An arginine on a helix, with a methionine beside it, marks this site on 2-amino-4-hydroxy-6-hydroxymethyldihydropteridine diphosphokinase from Xanthomonadales. The binder is a 122-residue nanobody. All structures and binding outcomes here are computed, and none is measured.

Target sequence: MTSSWLLMLGSNLDGDERVHAALAALRMLGPAKFVTTIRRLPAHGDASAPDFHNVLVTLESGRDRAALVADLKRIEHELGRVHGSGRVAIDIDLLARRDGVRWLADPHATEKGDLDQPPARVLLREAGIAVEA

Starting nanobody: QVQLVESGGGLVQPGGSLRLSCAASGFSIKYTIMGWYRQAPGKQRELVARFAIGIRPKYADSVKGRFTISGDNAKNTVYLQMNSLKPEDTAVYYCNAELLGLEPGEEDYDYWGQGTQVTVSS

A model of the two together, with the target as the first chain:
């Protein structure tokens, strides 16, 4: 049985190239689609850091949450951090899972406050997606 | 305009090797899923190898350990190294690209090359 997952991709390295590579990598796991445009947004909490390119993506997968998170971490690792730079090659954040007609917030994303921060807020508004607790 | 041009096919003895190339134009292979498929006479087209650049490839069970897919971003070219060839590998080999829609509502597109014949003599 497959579930729909809502993910946020982000990178402040090489413009939007890393975001495109991440979508292709997600497609190796299952059907995946952009649900927003790629947005260039300021780094939250650090005005001196490079801007991020962020996007929301849906992914269809039959894996449970733990297996999916492991796959997402493997993709982040394979697409790499630039060693020694402090730059973020790619972040893949799990925001929500589909439950019927609703999107239910991921518990970890809720605990971290990810859904309330500008990257996620801006993109959720663009997509017209409400995420519930 | 998207094009995929395969080359490197030919006639080879069992146990031999061939390297197929797929030169892509009109898009960058960095942002696609690239693959090789094959079709023997009277059979359906089947997956041989598939990958996104930088991500561990997936292979058909019948070719695991013998075939390797790889890409060269600078040349915008995908390769299939075929070792330990067997008569059952005889087929037309097709390069495939799945181009991803980069905006909401854009469709993904599959593109196919015209194929290159591989014949492994019995």
């Amino acid at each position: 049985m497959t579930s729909s997952w809502l993910l946020m991709l982000g990178s402040n390295l090489d413009g939007d190239e890393r975001v495109h590579a991440a979508l292709a990598a997600l497609r190796m796991l299952g059907p995946a689609k952009f649900v927003t445009t790629i947005r260039r947004l300021p780094a939250h909490g650090d005005a001196s850091a490079p801007d991020f390119h962020n996007v929301l993506v849906t992914l269809e997968s039959g894996r449970d949450r733990a297996a999916l998170v492991a796959d997402l971490k493997r993709i982040e690792h394979e697409l790499g951090r630039v060693h020694g730079s402090g730059r973020v090659a790619i972040d893949i954040d799990l925001l929500a899972r589909r439950d019927g007609v609703r999107w239910l917030a991921d518990p970890h994303a809720t605990e971290k406050g990810d859904l309330d921060q500008p990257p996620a807020r801006v993109l959720l508004r663009e997509a017209g997606i409400a995420v519930e607790a | 305009q998207v094009q995929l041009v395969e080359s490197g096919g030919g006639l080879v003895q069992p146990g031999g090797s061939l390297r197929l190339s797929c030169a892509a134009s009109g898009f960058s292979i960095k942002y696609t899923i690239m693959g090789w498929y094959r079709q023997a006479p009277g059979k359906q087209r089947e997956l041989v190898a598939r990958f996104a650049i930088g991500i561990r490839p997936k292979y058909a069970d019948s070719v695991k350990g013998r075939f390797t897919i790889s890409g060269d971003n600078a040349k915008n070219t995908v390769y299939l190294q075929m070792n330990s060839l067997k008569p059952e590998d005889t087929a037309v080999y097709y390069c495939n690209a799945e181009l991803l829609g980069l905006e909401p509502g854009e469709e993904d597109y599959d593109y196919w090359g015209q194929g290159t014949q591989v014949t492994v003599s019995s």

Numbering runs sequentially along each chain, without an antibody scheme. Each variant is built on and compared with the reference, the best design so far.

The binder's Phe51 and Gly54, in CDR2, only graze the target's Met28 and Glu78, respectively. If we swap in F51L/G54V, is the binder predicted to hold on any differently? Yes, it loses much of its hold. No reliable bound structure emerges, and neither replacement can be blamed alone.

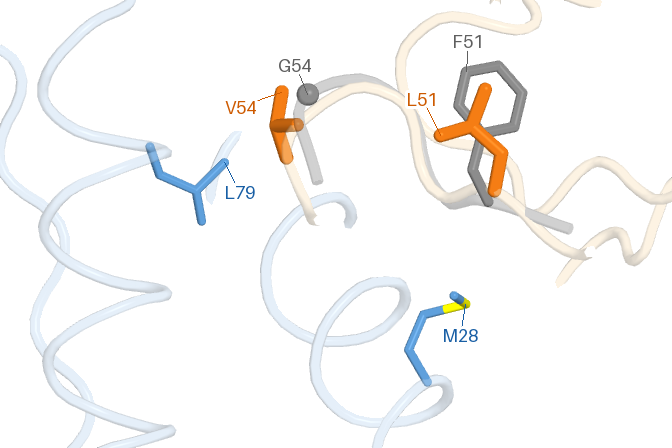
F51L/G54V is shown near target Met28 and Leu79, with old side chains gray, new ones orange and target residues blue. Each close-up shows one of several predicted models, with close polar atoms joined by dashes; only those that persist from model to model count as bonds in the text.

Binder Lys30, in CDR1, forms a salt bridge with target Glu17, while Ala52, in CDR2, rests on target Ala24. Is predicted binding weaker or stronger with K30M/A52L? Neither. Met30 finds no steady partner, Leu52 reaches target Ala24 and Ala25, and binder Lys58 lets go of target Met28. The added packing may offset the losses, or both may matter little.

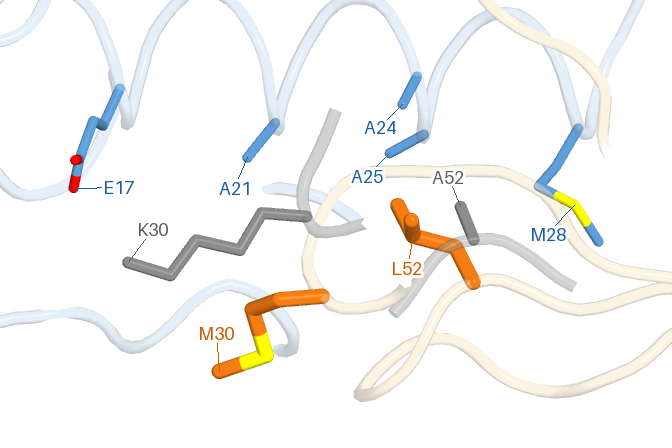
K30M/A52L is shown with target Glu17, Ala24, Ala25 and Met28.

In CDR3, binder Asp108 makes a salt bridge with target Arg27. Is D108Y a predicted gain, loss or wash? A wash. Tyr108 lies against Arg27, which suggests that ring packing can stand in for the charge pair.

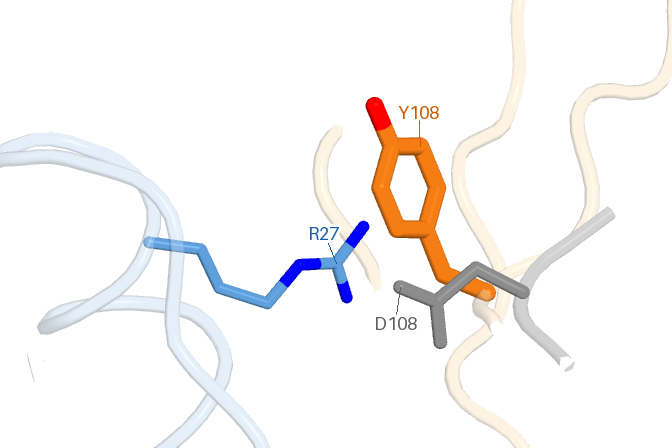
D108Y is shown beside target Arg27.

Binder Arg50, in CDR2, leans on target Met28. Does R50F raise, lower or preserve predicted binding? It lowers it sharply, leaving no dependable binding arrangement. A rigid ring may be a poor substitute for a flexible chain with a polar tip.

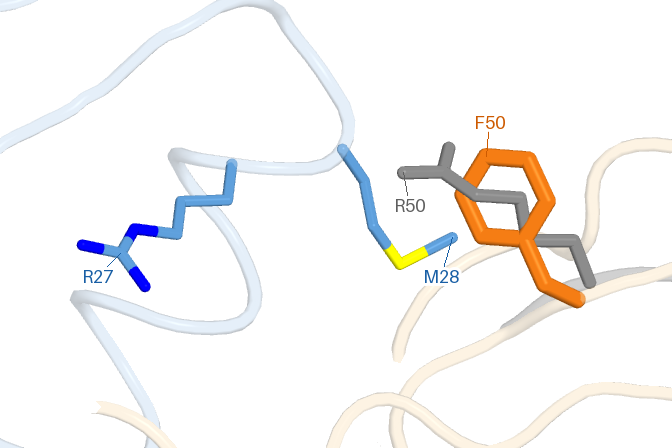
R50F is shown with target Arg27 and Met28.

Binder Leu102, in CDR3, sits against target His20. With L102Q swapped in, does the modelled hold change? Not really. Gln102 only brushes target His20 and Phe34, so the leucine's packing seems dispensable. The starting design remains the reference.

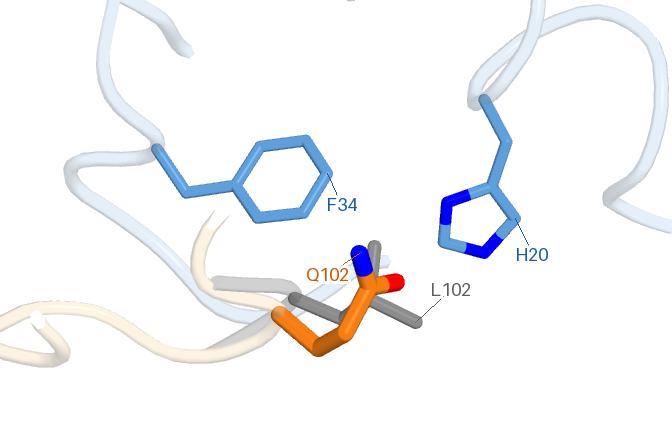
L102Q is shown with target His20 and Phe34.

Binder Tyr31, in CDR1, hydrogen-bonds to target Glu17 and presses against both Glu17 and His20, while binder Asp108 pairs with target Arg27. Weaker or stronger in prediction: the binder with Y31N/D108H? Stronger, and it becomes the reference. Asn31 contacts target His20 and Ala21. His108 lies along Arg27 and hydrogen-bonds to the backbone of target Ala32, while binder Lys58 loses its contacts with target Met28. Either new side chain may fit better, but this variant cannot separate them.

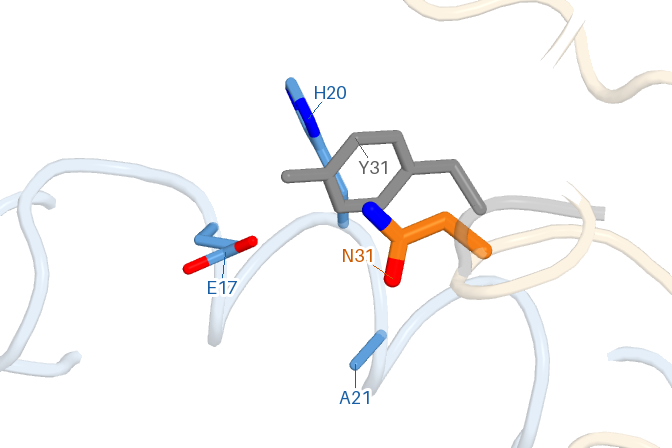
Y31N is shown with target Glu17, His20 and Ala21.

Binder Leu100, in CDR3, covers target Leu23 and Ala24. Does L100P compute as a gain, a loss or a wash? A gain, and it is carried forward. Pro100 hardly reaches Leu23, but binder Gly105 gains a backbone hydrogen bond to target Lys33, and binder His108 now touches Leu23 and hydrogen-bonds to target Arg27. Binder Leu102 leaves target His20 and Phe34, and binder Arg56 no longer sits near the like charge of target Arg74. Proline restricts the backbone, so it probably helps by reshaping the loop.

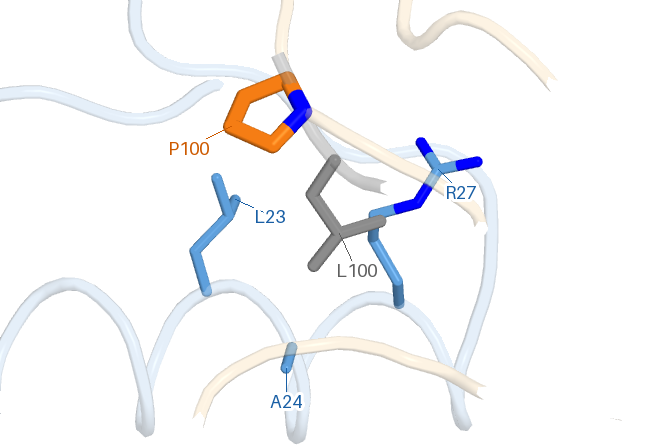
L100P is shown with target Leu23, Ala24 and Arg27.

Binder Asn31 touches target His20 and Ala21, and Pro104, in CDR3, nestles against the target loop of Val35, Thr36 and Thr37. If we introduce N31K/P104F, is the expected hold any different? Yes, it is far weaker. Lys31 keeps only His20, and Phe104 misses Thr37. The Gly105 hydrogen bond disappears, as does a salt bridge from binder Glu98 to target Arg27, and binder Arg56 again approaches target Arg74. Either larger side chain could be unsettling the fit.

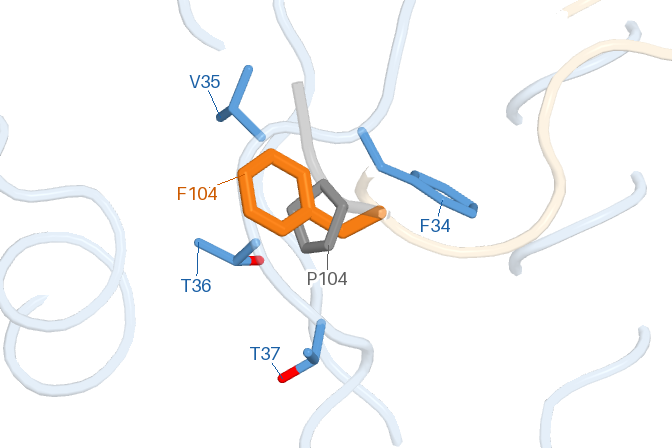
P104F is shown with target Phe34, Val35, Thr36 and Thr37.

The reference still has Pro104 against that target loop. Is the binder with P104M alone predicted to be weaker or stronger? Much weaker. Met104 touches the same three residues, yet binder His108 loses its contact with target Leu23 and its hydrogen bond to target Arg27. Binder Arg56 also returns toward target Arg74. Both variants lacking Pro104 fare badly, which suggests that its ring supports a loop shape that other contacts depend on.

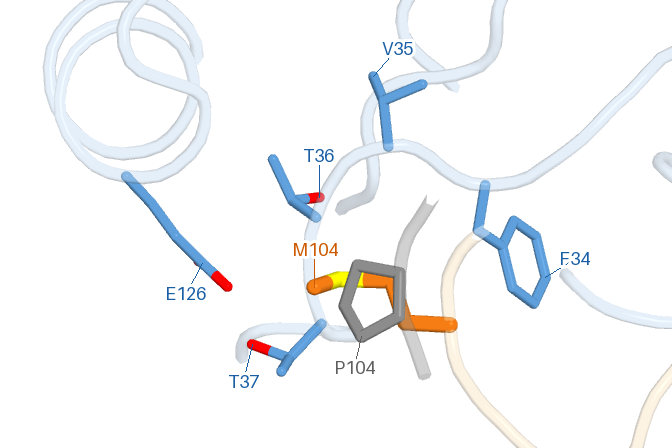
P104M is shown with target Phe34 through Thr37 and Glu126.

Binder Ile33, in CDR1, lies against target Ala24, Arg27 and Met28. Should we expect I33R to raise, lower or preserve binding? The prediction lowers it greatly and yields no trustworthy complex. A long, positive side chain probably crowds this patch and repels Arg27.

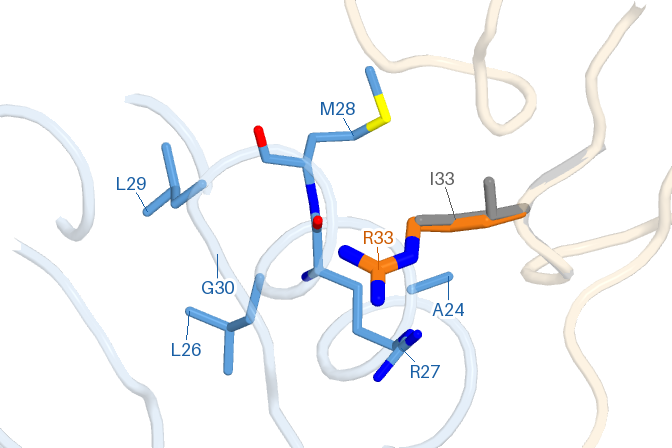
I33R, laid onto the reference's pose, is shown with target Ala24, Arg27, Met28 and their neighbours.

Binder Ala52 still rests on target Ala24. With A52W in place, does the predicted grip change? Yes, it weakens severely, and the binder finds no convincing placement. Leucine is tolerated here in the earlier K30M/A52L variant, so there seems to be some room, though probably too little for tryptophan's rigid double ring.

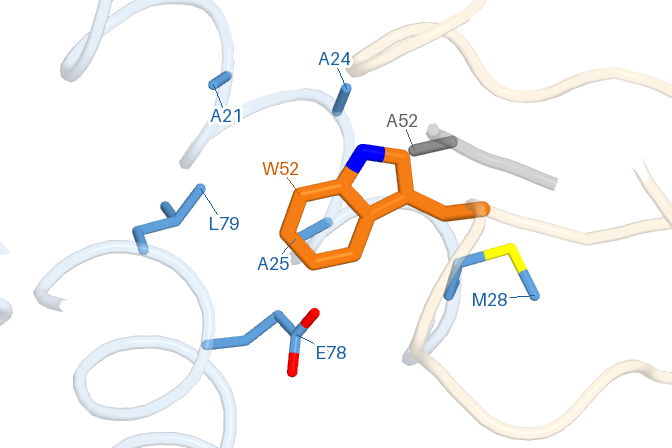
A52W is shown with target Ala21, Ala24, Ala25, Met28, Glu78 and Leu79.

Binder His108 contacts target Leu23 and Arg27 and hydrogen-bonds to the latter. Weaker or stronger, as modelled: the reversion H108D? Weaker. Asp108 touches Arg27 and restores its salt bridge, but misses Leu23. Binder Glu98 trades its own salt bridge with Arg27 for a backbone hydrogen bond, binder Ile33 leaves target Ala24, and binder Arg56 nears target Arg74. Histidine may suit this position because it adds packing without competing with Glu98 for the arginine.

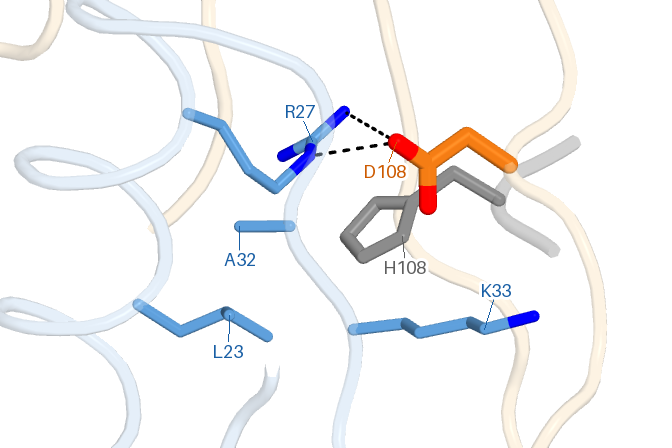
H108D is shown with target Leu23, Arg27, Ala32 and Lys33.

Binder Gly54 makes only glancing contact with target Glu78. For predicted binding, is G54P a gain, a loss or a wash? A wash, so glycine stays. Pro54 settles against target Leu79 and Val82, and the contacts do not explain why this brings no benefit.

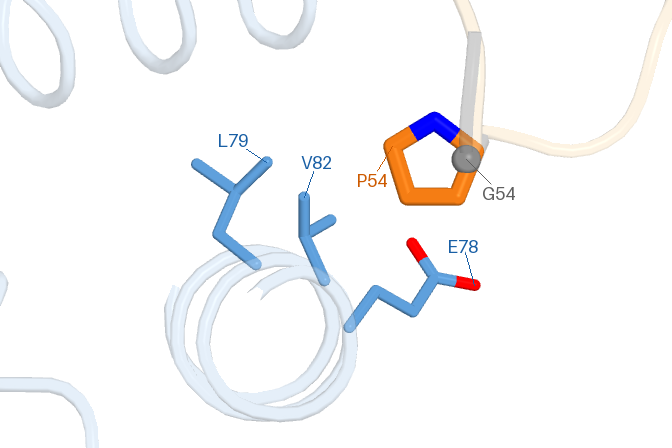
G54P is shown with target Glu78, Leu79 and Val82.

Binder Asn31 sits on target His20 and Ala21. Does the reversion N31Y raise, lower or preserve computed binding? It lowers it. Tyr31 keeps both contacts and also touches and hydrogen-bonds to target Glu17, so contacts alone cannot account for the loss. The comparison does show that asparagine is preferred to tyrosine in this reference.

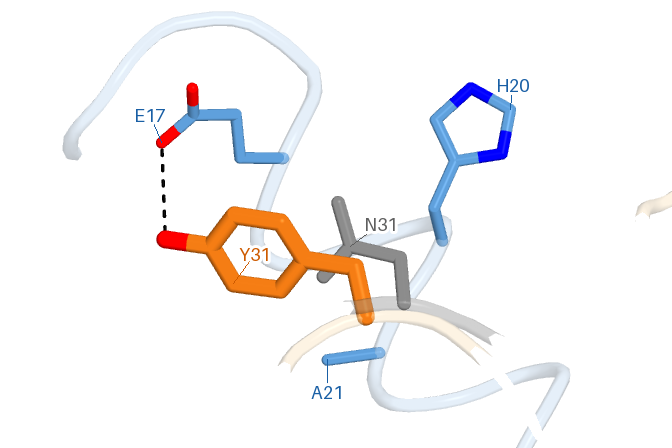
N31Y is shown with target Glu17, His20 and Ala21.

Binder Ile33 spans target Ala24, Arg27 and Met28. If we swap in I33V, is the binder expected to hold on differently? Yes, it holds on better, and this variant becomes the reference. Val33 keeps Ala24 and Met28 but no longer presses on Arg27. Being one carbon smaller, it may leave the arginine more room to meet its polar partners.

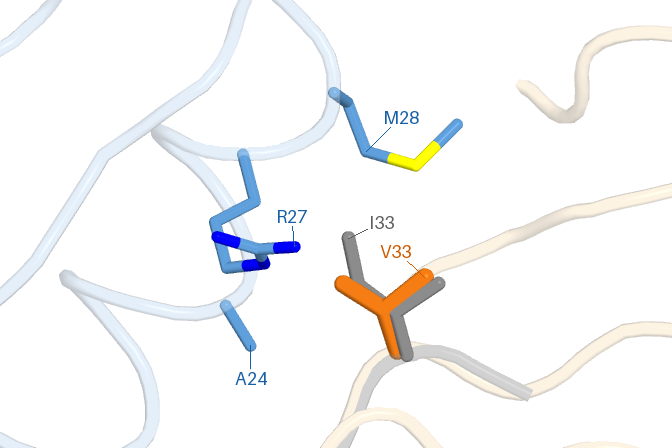
I33V is shown with target Ala24, Arg27 and Met28.

The best design overall carries Y31N/I33V/L100P/D108H. It is predicted to bind far better than the starting nanobody, and its interface is modelled with confidence.

Final nanobody: QVQLVESGGGLVQPGGSLRLSCAASGFSIKNTVMGWYRQAPGKQRELVARFAIGIRPKYADSVKGRFTISGDNAKNTVYLQMNSLKPEDTAVYYCNAELPGLEPGEEHYDYWGQGTQVTVSS

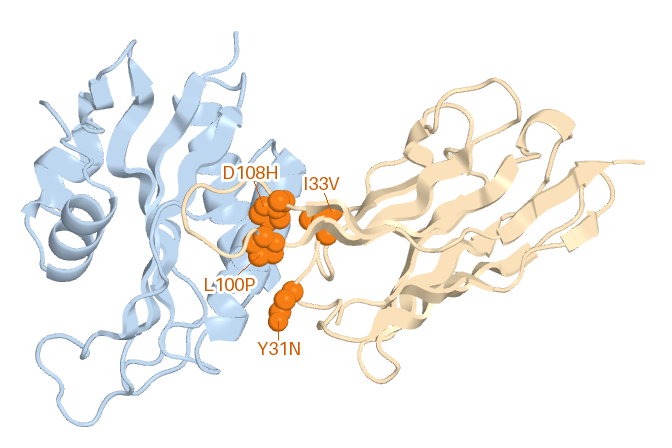
The whole final complex is shown with the target pale blue, the binder pale orange and the side chains that differ from the start as orange spheres.

The predictions favor a binder organized around target Arg27 and Met28. Binder His108 supplies a ring and a hydrogen bond to Arg27, Glu98 supplies the opposite charge, and Arg50 hydrogen-bonds to its backbone while lying against Met28. Along the same target helix, compact binder side chains do well: nonpolar Val33 and Ala52 over target Ala24, and polar Asn31 at target His20. Binder Ile55 adds packing on target Ala25, Met28 and Glu78, while binder Lys30 and Glu107 pair with target Glu17 and Lys33, though none of these three positions is tested alone.

In CDR3, the predictions favor prolines at binder positions 100 and 104, probably to shape the loop along target Lys33 through Thr37, where binder Gly105 makes backbone hydrogen bonds. They disfavor arginine at binder position 33, phenylalanine at 50, tryptophan at 52, methionine at 104, and a return to Tyr31 or Asp108. Extra contacts alone do not guarantee stronger predicted binding, and side-chain size and loop shape appear to matter more.